Client: The target is a DUF4258 domain-containing protein from Pseudomonadota, possibly just one domain: MDYRLTPHAAARIAERAIPADWLDATLQEPGQLVELANPRCEYRRVFVRGGRRLLLRVVCEGDLVITALLTSKLAKYGVPES

The starting binder is a nanobody: QVQLQESGGGLVQPGGSLRLSCSASGSISSLDAMGWYRQALGKQRELVANIASNGNTNYIDSVKGRFTISRDNAKNMVYLQMNSLKPEDTAVYFCNAVRFSRGSIVRLYRYWGQGTQVTVSS

In silico complex, binder last:
């Protein structure tokens, strides 16, 4: 799927060193998909970096990525600890 | 507009070392990340390591401590130093690059090399 990014999202991806394949995987095969205020949705997927589990959260409007956030607070988002 | 060429693959014994190189040509000053993927026979291509223009790196768990990615921005090269090689590392290794476009709407472009075979066998 071709997607576009806001300059804000691109800056966040670069700042966090988020691999492009993590973004692709999250948008194509999310672990969670949450509907936000119309027309926004949030795609979520767990990844491992340096032995630590991280949740990638990608906020989209259609094919436009609005922002991306990477957090270690998995329980806050209903992700099992193991 | 960006072309990637890998080199450095080959046959090596378990425990041995190889250094992969990838040169980028074309619109080189705009590359935001470079990296290495691998595809073993009968498996899907997987990330091995990547490095952003700011120097931040990411490795899959199975290679951490054994593989080192590095980047020479002046020469538009990315390298993968592979130490303590195991038969499980046998695969075609592909160089990858990512570029963000400029403007109020940003597009992410991906470029791939043709691959170089790494075989770890006794």
């Amino acid at each position: 799927m071709d997607y576009r990014l806001t300059p804000h999202a691109a800056a966040r991806i670069a700042e966090r060193a988020i691999p492009a394949d993590w973004l692709d995987a999250t948008l194509q095969e999310p672990g969670q998909l949450v509907e936000l205020a119309n027309p926004r949705c949030e795609y979520r997927r767990v990844f491992v970096r340096g032995g630590r589990r991280l949740l990638l959260r990608v906020v989209c409007e259609g094919d436009l990525v609005i922002t991306a956030l990477l957090t270690s607070k998995l329980a806050k988002y209903g992700v099992p600890e193991s | 507009q960006v072309q990637l060429q890998e080199s450095g693959g080959g046959l090596v014994q378990p425990g041995g070392s190889l250094r992969l190189s990838c040169s980028a040509s074309g619109s080189i000053s705009s590359l935001d990340a470079m990296g290495w993927y691998r595809q073993a026979l009968g498996k899907q291509r997987e990330l091995v390591a990547n490095i952003a223009s700011n120097g931040n790196t990411n490795y899959i768990d199975s290679v951490k401590g054994r593989f080192t990615i590095s980047r020479d921005n002046a020469k538009n090269m990315v390298y993968l130093q592979m130490n303590s090689l195991k038969p499980e590392d046998t695969a075609v290794y592909f160089c990858n690059a990512v570029r963000f476009s400029r403007g109020s709407i940003v597009r992410l472009y991906r470029y791939w090399g043709q691959g170089t075979q790494v075989t770890v066998s006794s």

Where do they meet?

Consultant: The structures and binding effects I describe are all predicted, not measured. Numbering runs sequentially along each chain, with no antibody scheme. The site spans the target's N-terminal loop, the following helices and their connecting loop, plus nearby residues such as Arg49 and Leu64.

The binder's CDR3 lies along it. Phe100 rests on target Leu5, Ala10 and Ile13, while Val106 hydrogen-bonds backbone to backbone with target Leu5. Binder Leu108 covers target Ala20, and binder Arg110 forms a salt bridge with target Asp24. CDR2 and framework residues gather around target Pro19.

Client: Suppose Ile105Leu/Arg110Lys were present. Would the nanobody become a poorer binder?

Consultant: No, it is predicted to be a better one, and this becomes the parent sequence. In CDR3, Leu105 only brushes target Arg4, Leu5 and Leu64, where isoleucine leaned on Arg4. Lys110 retains the contact with target Ala20 and the salt bridge to Asp24, but loses a hydrogen bond to Tyr3. These contacts don't explain the gain, and neither mutation can take sole credit.

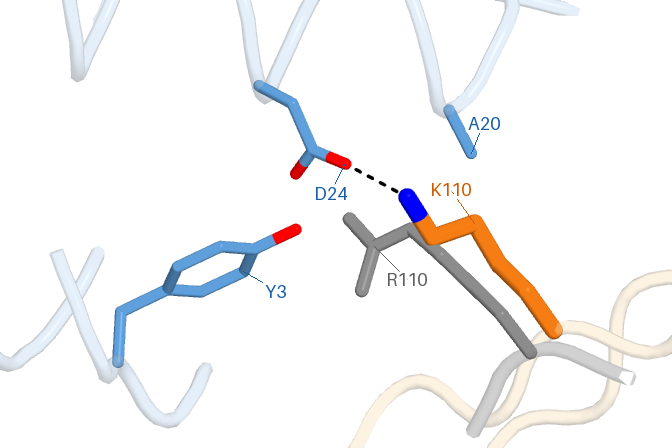
Arg110Lys beside target Tyr3, Ala20 and Asp24, with the old side chain gray, the new one orange and target residues blue. The close-ups each come from a single predicted structure, whose polar contacts are dashed; the text goes by what most predictions agree on, which may be fewer bonds.

Client: Compared with the parent sequence, does Asn56Tyr/Phe100Leu have improved binding?

Consultant: No, predicted binding declines sharply, and no reliable pose emerges. In the parent, CDR2's Asn56 hydrogen-bonds to the backbone of target Glu15, and Phe100 covers target Leu5, Ala10 and Ile13. Leucine may be too small for that hydrophobic patch, though the two mutations can't be separated.

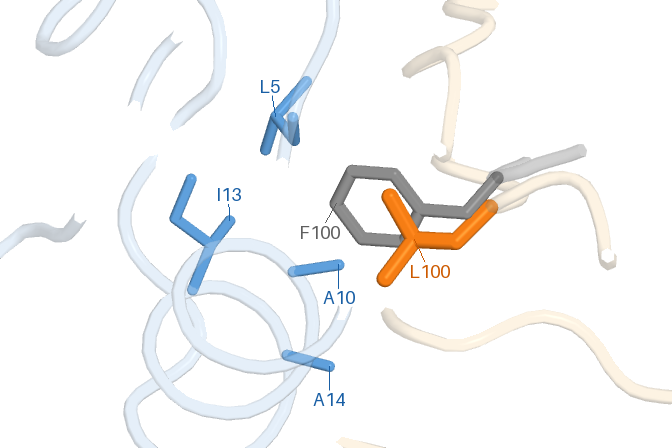
Phe100Leu with target Leu5, Ala10, Ile13 and Ala14.

Client: True or false: Leu105Asp/Arg107Tyr makes it a weaker binder.

Consultant: True, it is predicted to be weaker. Asp105 gains a salt bridge to target Arg4, and Tyr107 lies against that arginine without the old like-charge pairing. That sounds favorable, but an exposed salt bridge may not repay the cost of stripping water from its charges.

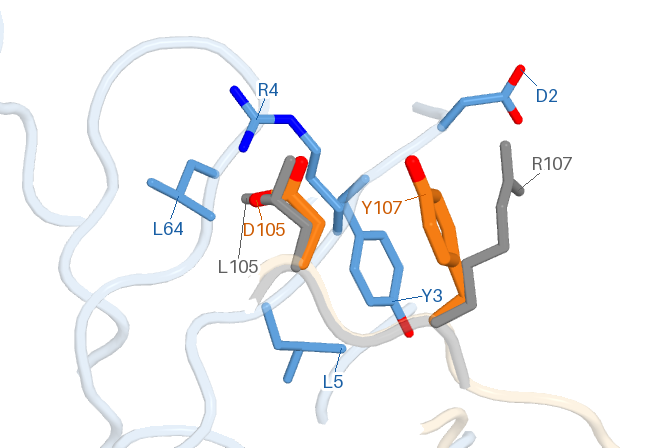
Leu105Asp/Arg107Tyr with target Asp2, Tyr3, Arg4, Leu5 and Leu64.

Client: How would you tag Tyr59Leu: better, worse or tie?

Consultant: A predicted tie, so the parent sequence stays. Either side chain at this CDR2 position merely grazes target Arg49 and Gly50, suggesting that the ring contributes little.

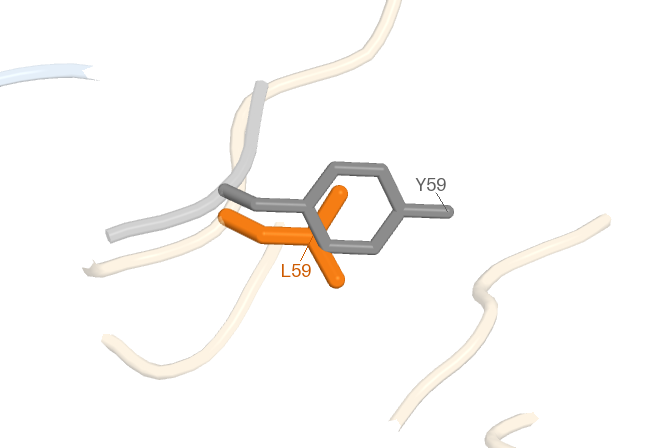
Tyr59Leu, with no target residue near enough to be drawn.

Client: Does Leu105Tyr weaken or strengthen the association?

Consultant: It is predicted to weaken it. Tyrosine settles against target Leu64, which leucine only skimmed, and binder Arg107 gains a salt bridge to target Asp2. The added contacts don't account for the decline; perhaps this stretch of CDR3 accommodates a ring poorly.

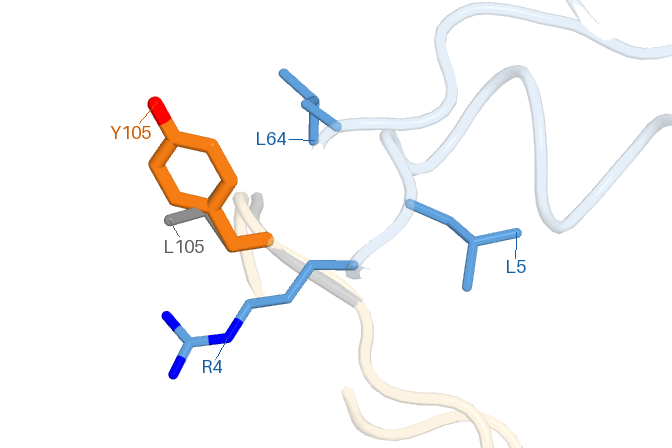
Leu105Tyr with target Arg4, Leu5 and Leu64.

Client: Would Ser104Tyr/Leu108Ser hurt how the binder sticks?

Consultant: Yes, it's predicted to hurt badly, leaving no dependable pose. The parent's Ser104 sits lightly beside target Leu5, Thr6 and Pro7, and its Leu108 covers target Ala20. Added bulk at 104, lost hydrophobic cover at 108, or both could be responsible.

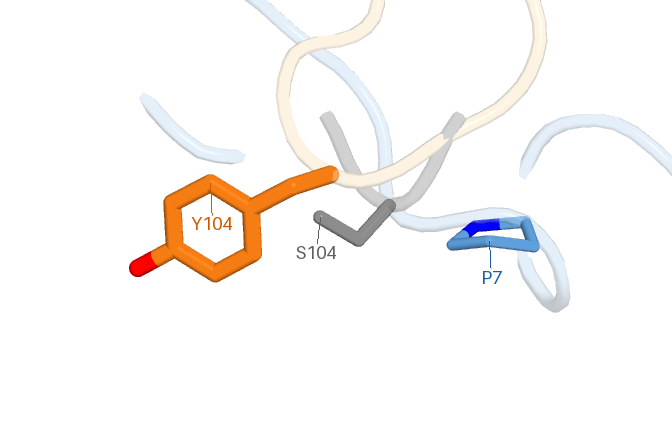
Ser104Tyr laid onto the parent's pose, with target Pro7.

Client: Suppose Ser104Phe were present alone. Would that make a poorer binder?

Consultant: Yes, a poorer one in the prediction. Like serine, phenylalanine makes only glancing contact with target Leu5, Thr6 and Pro7. I infer that it adds a large hydrophobic group with nowhere to bury it.

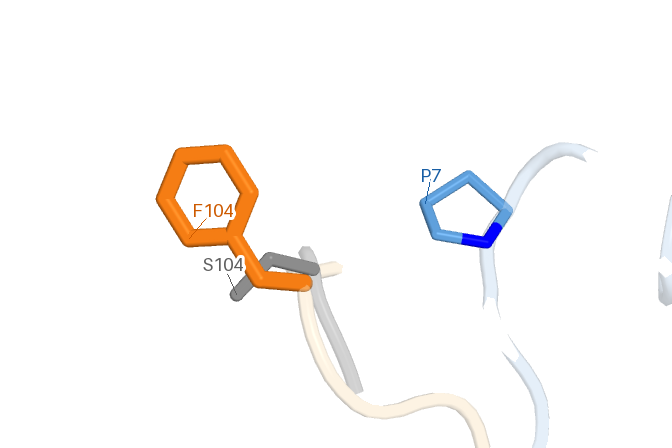
Ser104Phe beside target Pro7.

Client: Does Ala33Ile improve binding over the parent sequence?

Consultant: Yes, predicted binding improves greatly, and this becomes the parent sequence. Alanine at this CDR1 position makes no lasting contact, whereas isoleucine reaches target Ile13, Ala14 and Ala17. Binder Phe100 also extends onto target Ala14, so the branched side chain probably fills a gap in the hydrophobic center.

Around it, binder Asn58 shifts its hydrogen bond from the backbone of target Ala17 to that of Arg16. Binder Tyr37 and Ala52 lose their packing against target Asp21 and Ala17, respectively.

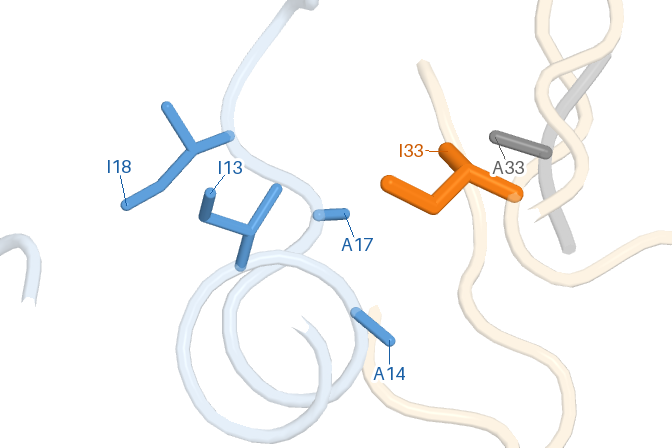
Ala33Ile with target Ile13, Ala14, Ala17 and Ile18.

Client: True or false: Ile33Ser/Arg107Glu weakens binding.

Consultant: True, it is predicted to be far weaker. Ser33 gives up isoleucine's contacts, and binder Phe100 slips off target Ala14. Glu107 turns the like-charge pairing with target Arg4 into a salt bridge, but that and some new peripheral contacts seem unable to make up for the emptied center.

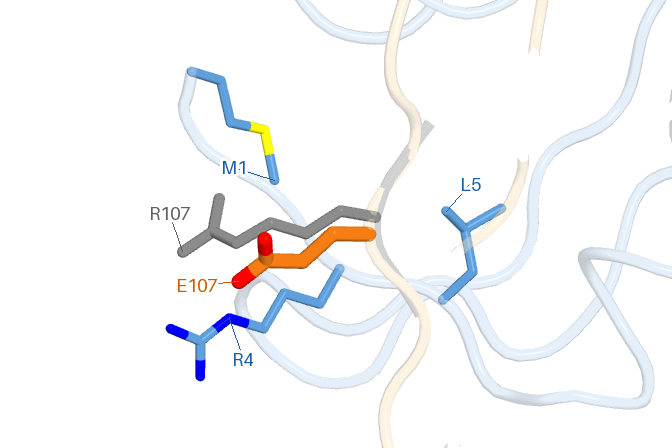
Arg107Glu with target Met1, Arg4 and Leu5.

Client: Is Ile33Leu better, worse or a tie?

Consultant: Worse, by prediction. Leucine holds on to target Ala17 but loses Ile13 and Ala14, and a new hydrogen bond from binder Asn58 to target Arg49 doesn't compensate. These side chains are isomers, so shape probably matters: isoleucine branches closer to the backbone.

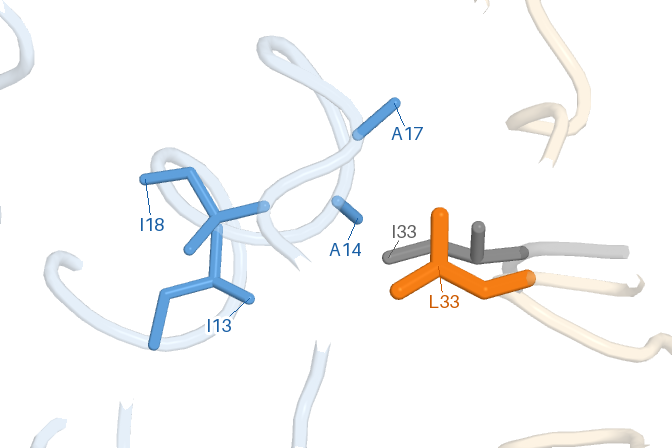
Ile33Leu with target Ile13, Ala14, Ala17 and Ile18.

Client: Does Asn56Pro/Asn58Ala/Leu108Gln weaken or strengthen the association?

Consultant: It weakens it greatly in the prediction. Pro56 and Ala58 lose CDR2's hydrogen bonds to the backbone of target Glu15 and Arg16, along with packing against Arg49. Polar Gln108 only skims the largely hydrophobic surface around target Ala20, where leucine sat firmly. Binder Ile33 and Phe100 also lose contacts, so the damage appears widespread and can't be pinned on one mutation.

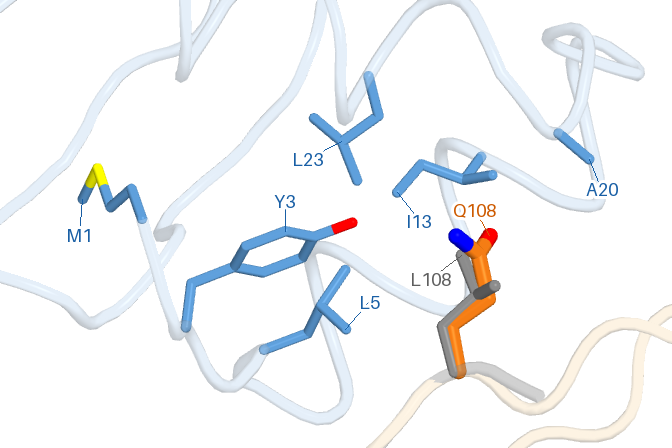
Leu108Gln with target Met1, Tyr3, Leu5, Ile13, Ala20 and Leu23.

Client: Would Asn54Arg/Ser104Phe/Val106Ile hurt binding?

Consultant: Yes, it's predicted to hurt. In CDR2, Arg54 loses asparagine's faint contact with target Glu15 and forms no salt bridge. Ile106 preserves valine's backbone bond to target Leu5 and its packing against Leu5, Pro7 and Ala10. Phe104 again finds little to touch and, being unfavorable alone, is a plausible cause.

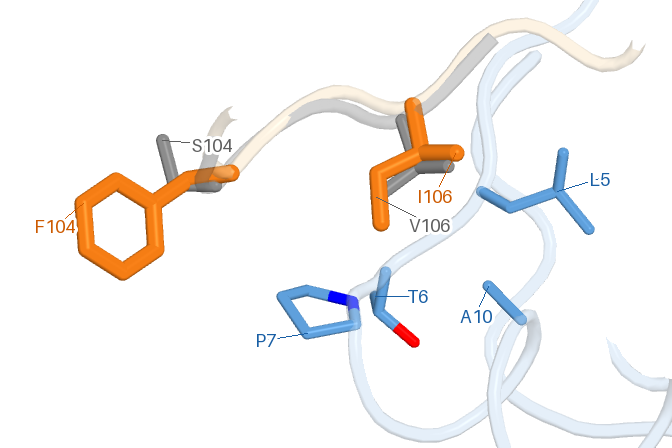
Val106Ile and Ser104Phe with target Leu5, Thr6, Pro7 and Ala10.

Client: Suppose Ile33Glu/Leu105Ile/Lys110Arg were present. Would the binder be poorer?

Consultant: Yes, it is expected to be much poorer. Glu33 trades the hydrophobic contacts for a hydrogen bond to the backbone of target Ala20. Ile105 rests on target Arg4, as leucine now does, while Arg110 leaves target Ala20 and Asp24 to pair with Asp21. Binder Asn50 and Asn58 lose hydrogen bonds to the target backbone too. A charge in the hydrophobic center is my main suspect, though it isn't isolated.

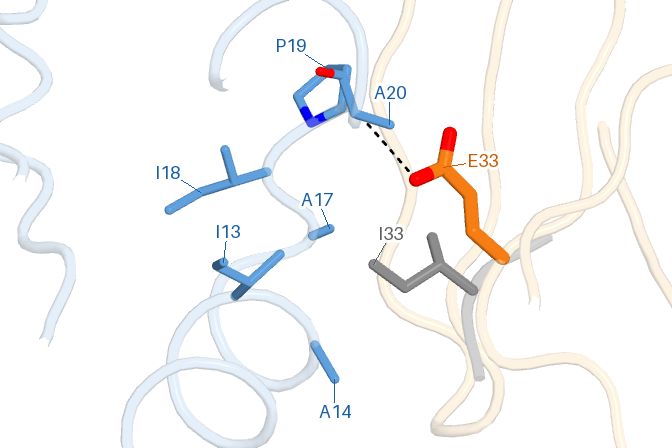
Ile33Glu with target Ile13, Ala14, Ala17, Ile18, Pro19 and Ala20.

Client: Against the parent sequence, does Ile33Leu/Phe100Ser/Tyr109Asn improve binding?

Consultant: No, predicted binding falls steeply, with no trustworthy pose. Leu33 is already unfavorable alone, and Ser100 removes the ring covering target Leu5, Ala10, Ile13 and Ala14. Together they probably hollow out the center. Binder Tyr109 has no persistent target contact, though it might support CDR3's shape.

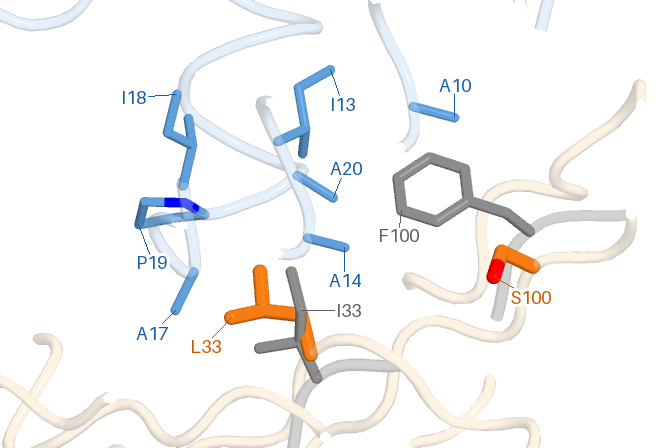
Ile33Leu and Phe100Ser laid onto the parent's pose, with target Ala10, Ile13, Ala14 and Ala17 through Ala20.

Client: True or false: Asn56Trp/Arg99Tyr/Lys110Arg makes a weaker binder.

Consultant: False, it is predicted to be stronger, and it becomes the parent sequence. Trp56 lies against target Arg16, a pairing that suits a broad aromatic ring. Asparagine's bond to the backbone of target Glu15 goes, but binder Asn54 takes it over, and binder Asn58 gains a hydrogen bond to target Arg49.

Arg110 stays on target Ala20 and bridges both Asp21 and Asp24, where lysine reached only Asp24. Position 99 makes no sustained contact either way, and binder Ile33 loses target Ile13. Trp56 and Arg110 are plausible contributors, but the credit belongs to the combination.

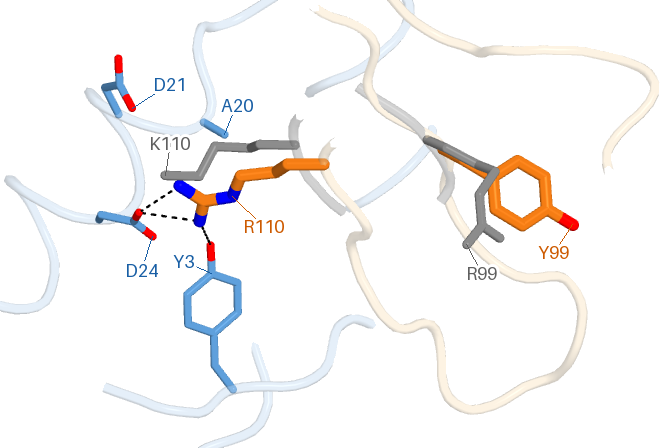
Lys110Arg and Arg99Tyr with target Tyr3, Ala20, Asp21 and Asp24.

Client: Which tag fits Ser104Thr/Arg107Asn: better, worse or tie?

Consultant: Tie is the prediction, so neither mutation is kept. Thr104 stays as lightly engaged as serine. Asn107 hydrogen-bonds to target Arg4, removing the like-charge pairing but also arginine's salt bridge to target Asp2, and binder Leu105 picks up target Leu64. The gains and losses may cancel.

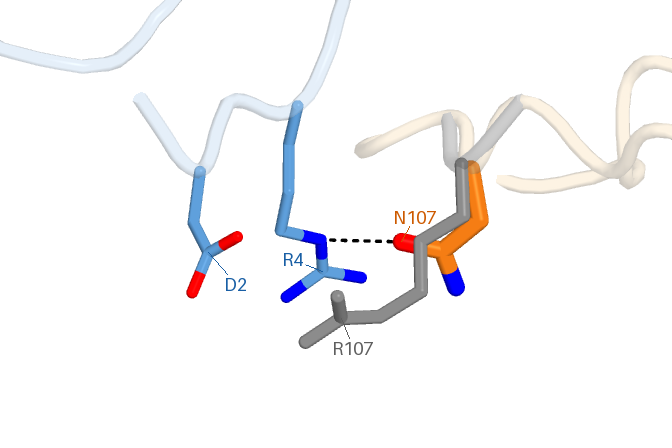
Arg107Asn with target Asp2 and Arg4.

Client: Does Ile33Tyr/Asn54Tyr/Val106Trp weaken or strengthen the association?

Consultant: It is predicted to weaken it severely, and no convincing pose remains. In the parent, Ile33 fits against target Ala14 and Ala17, Asn54 bonds to the backbone of target Glu15, and Val106 nestles among target Leu5, Pro7 and Ala10. Large rings probably crowd these close fits, though I can't say which matters most.

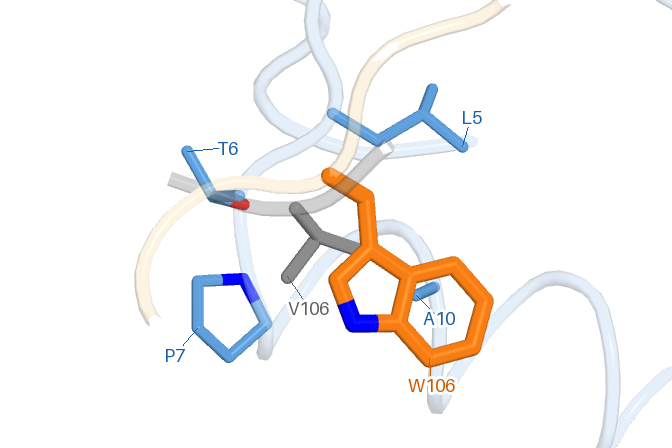
Val106Trp with target Leu5, Thr6, Pro7 and Ala10.

Client: Would Ser104Ala hurt how the binder sticks?

Consultant: No, the prediction shows no real effect, and the parent sequence stays. Alanine brushes target Leu5, Thr6 and Pro7 just as serine does, so the hydroxyl appears dispensable.

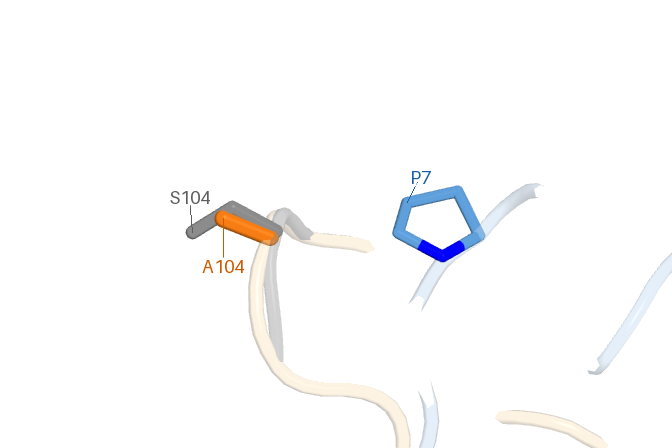
Ser104Ala beside target Pro7.

Client: Which design comes out best overall?

Consultant: The one carrying Ala33Ile/Asn56Trp/Arg99Tyr/Ile105Leu, with position 110 back at arginine. It has a confidently modelled interface and is predicted to bind far better than the starting nanobody.

Its sequence is: QVQLQESGGGLVQPGGSLRLSCSASGSISSLDIMGWYRQALGKQRELVANIASNGWTNYIDSVKGRFTISRDNAKNMVYLQMNSLKPEDTAVYFCNAVYFSRGSLVRLYRYWGQGTQVTVSS

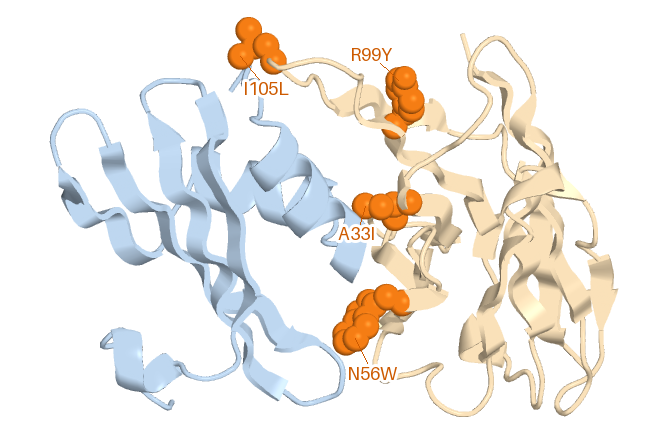
The whole final complex, with the target pale blue, the binder pale orange and side chains that differ from the start as orange spheres.

Client: So what does this target want from a binder?

Consultant: The predictions favor a closely fitted hydrophobic center over target Leu5, Pro7, Ala10, Ile13, Ala14, Ala17 and Ala20. The clearest preference is isoleucine at binder position 33, where even leucine falls short. They also favor retaining aromatic Phe100, compact Val106 with its backbone bond, and hydrophobic Leu108, although that evidence comes from combined mutations.

Around the center, the best design uses binder Asn50, Asn54, Asn58 and Asp61 to hydrogen-bond to the target backbone, and Tyr37 to bond to target Asp21. Binder Trp56 lies on target Arg16, and positively charged Arg110 meets target Asp21 and Asp24. There is some freedom at binder position 59, and at 104 provided it stays small.

The predictions argue against rings at binder positions 104 and 105, and against combinations that put polar or bulky residues into the center or shrink Phe100. Nor do they favor chasing a salt bridge to target Arg4 at the expense of hydrophobic fit.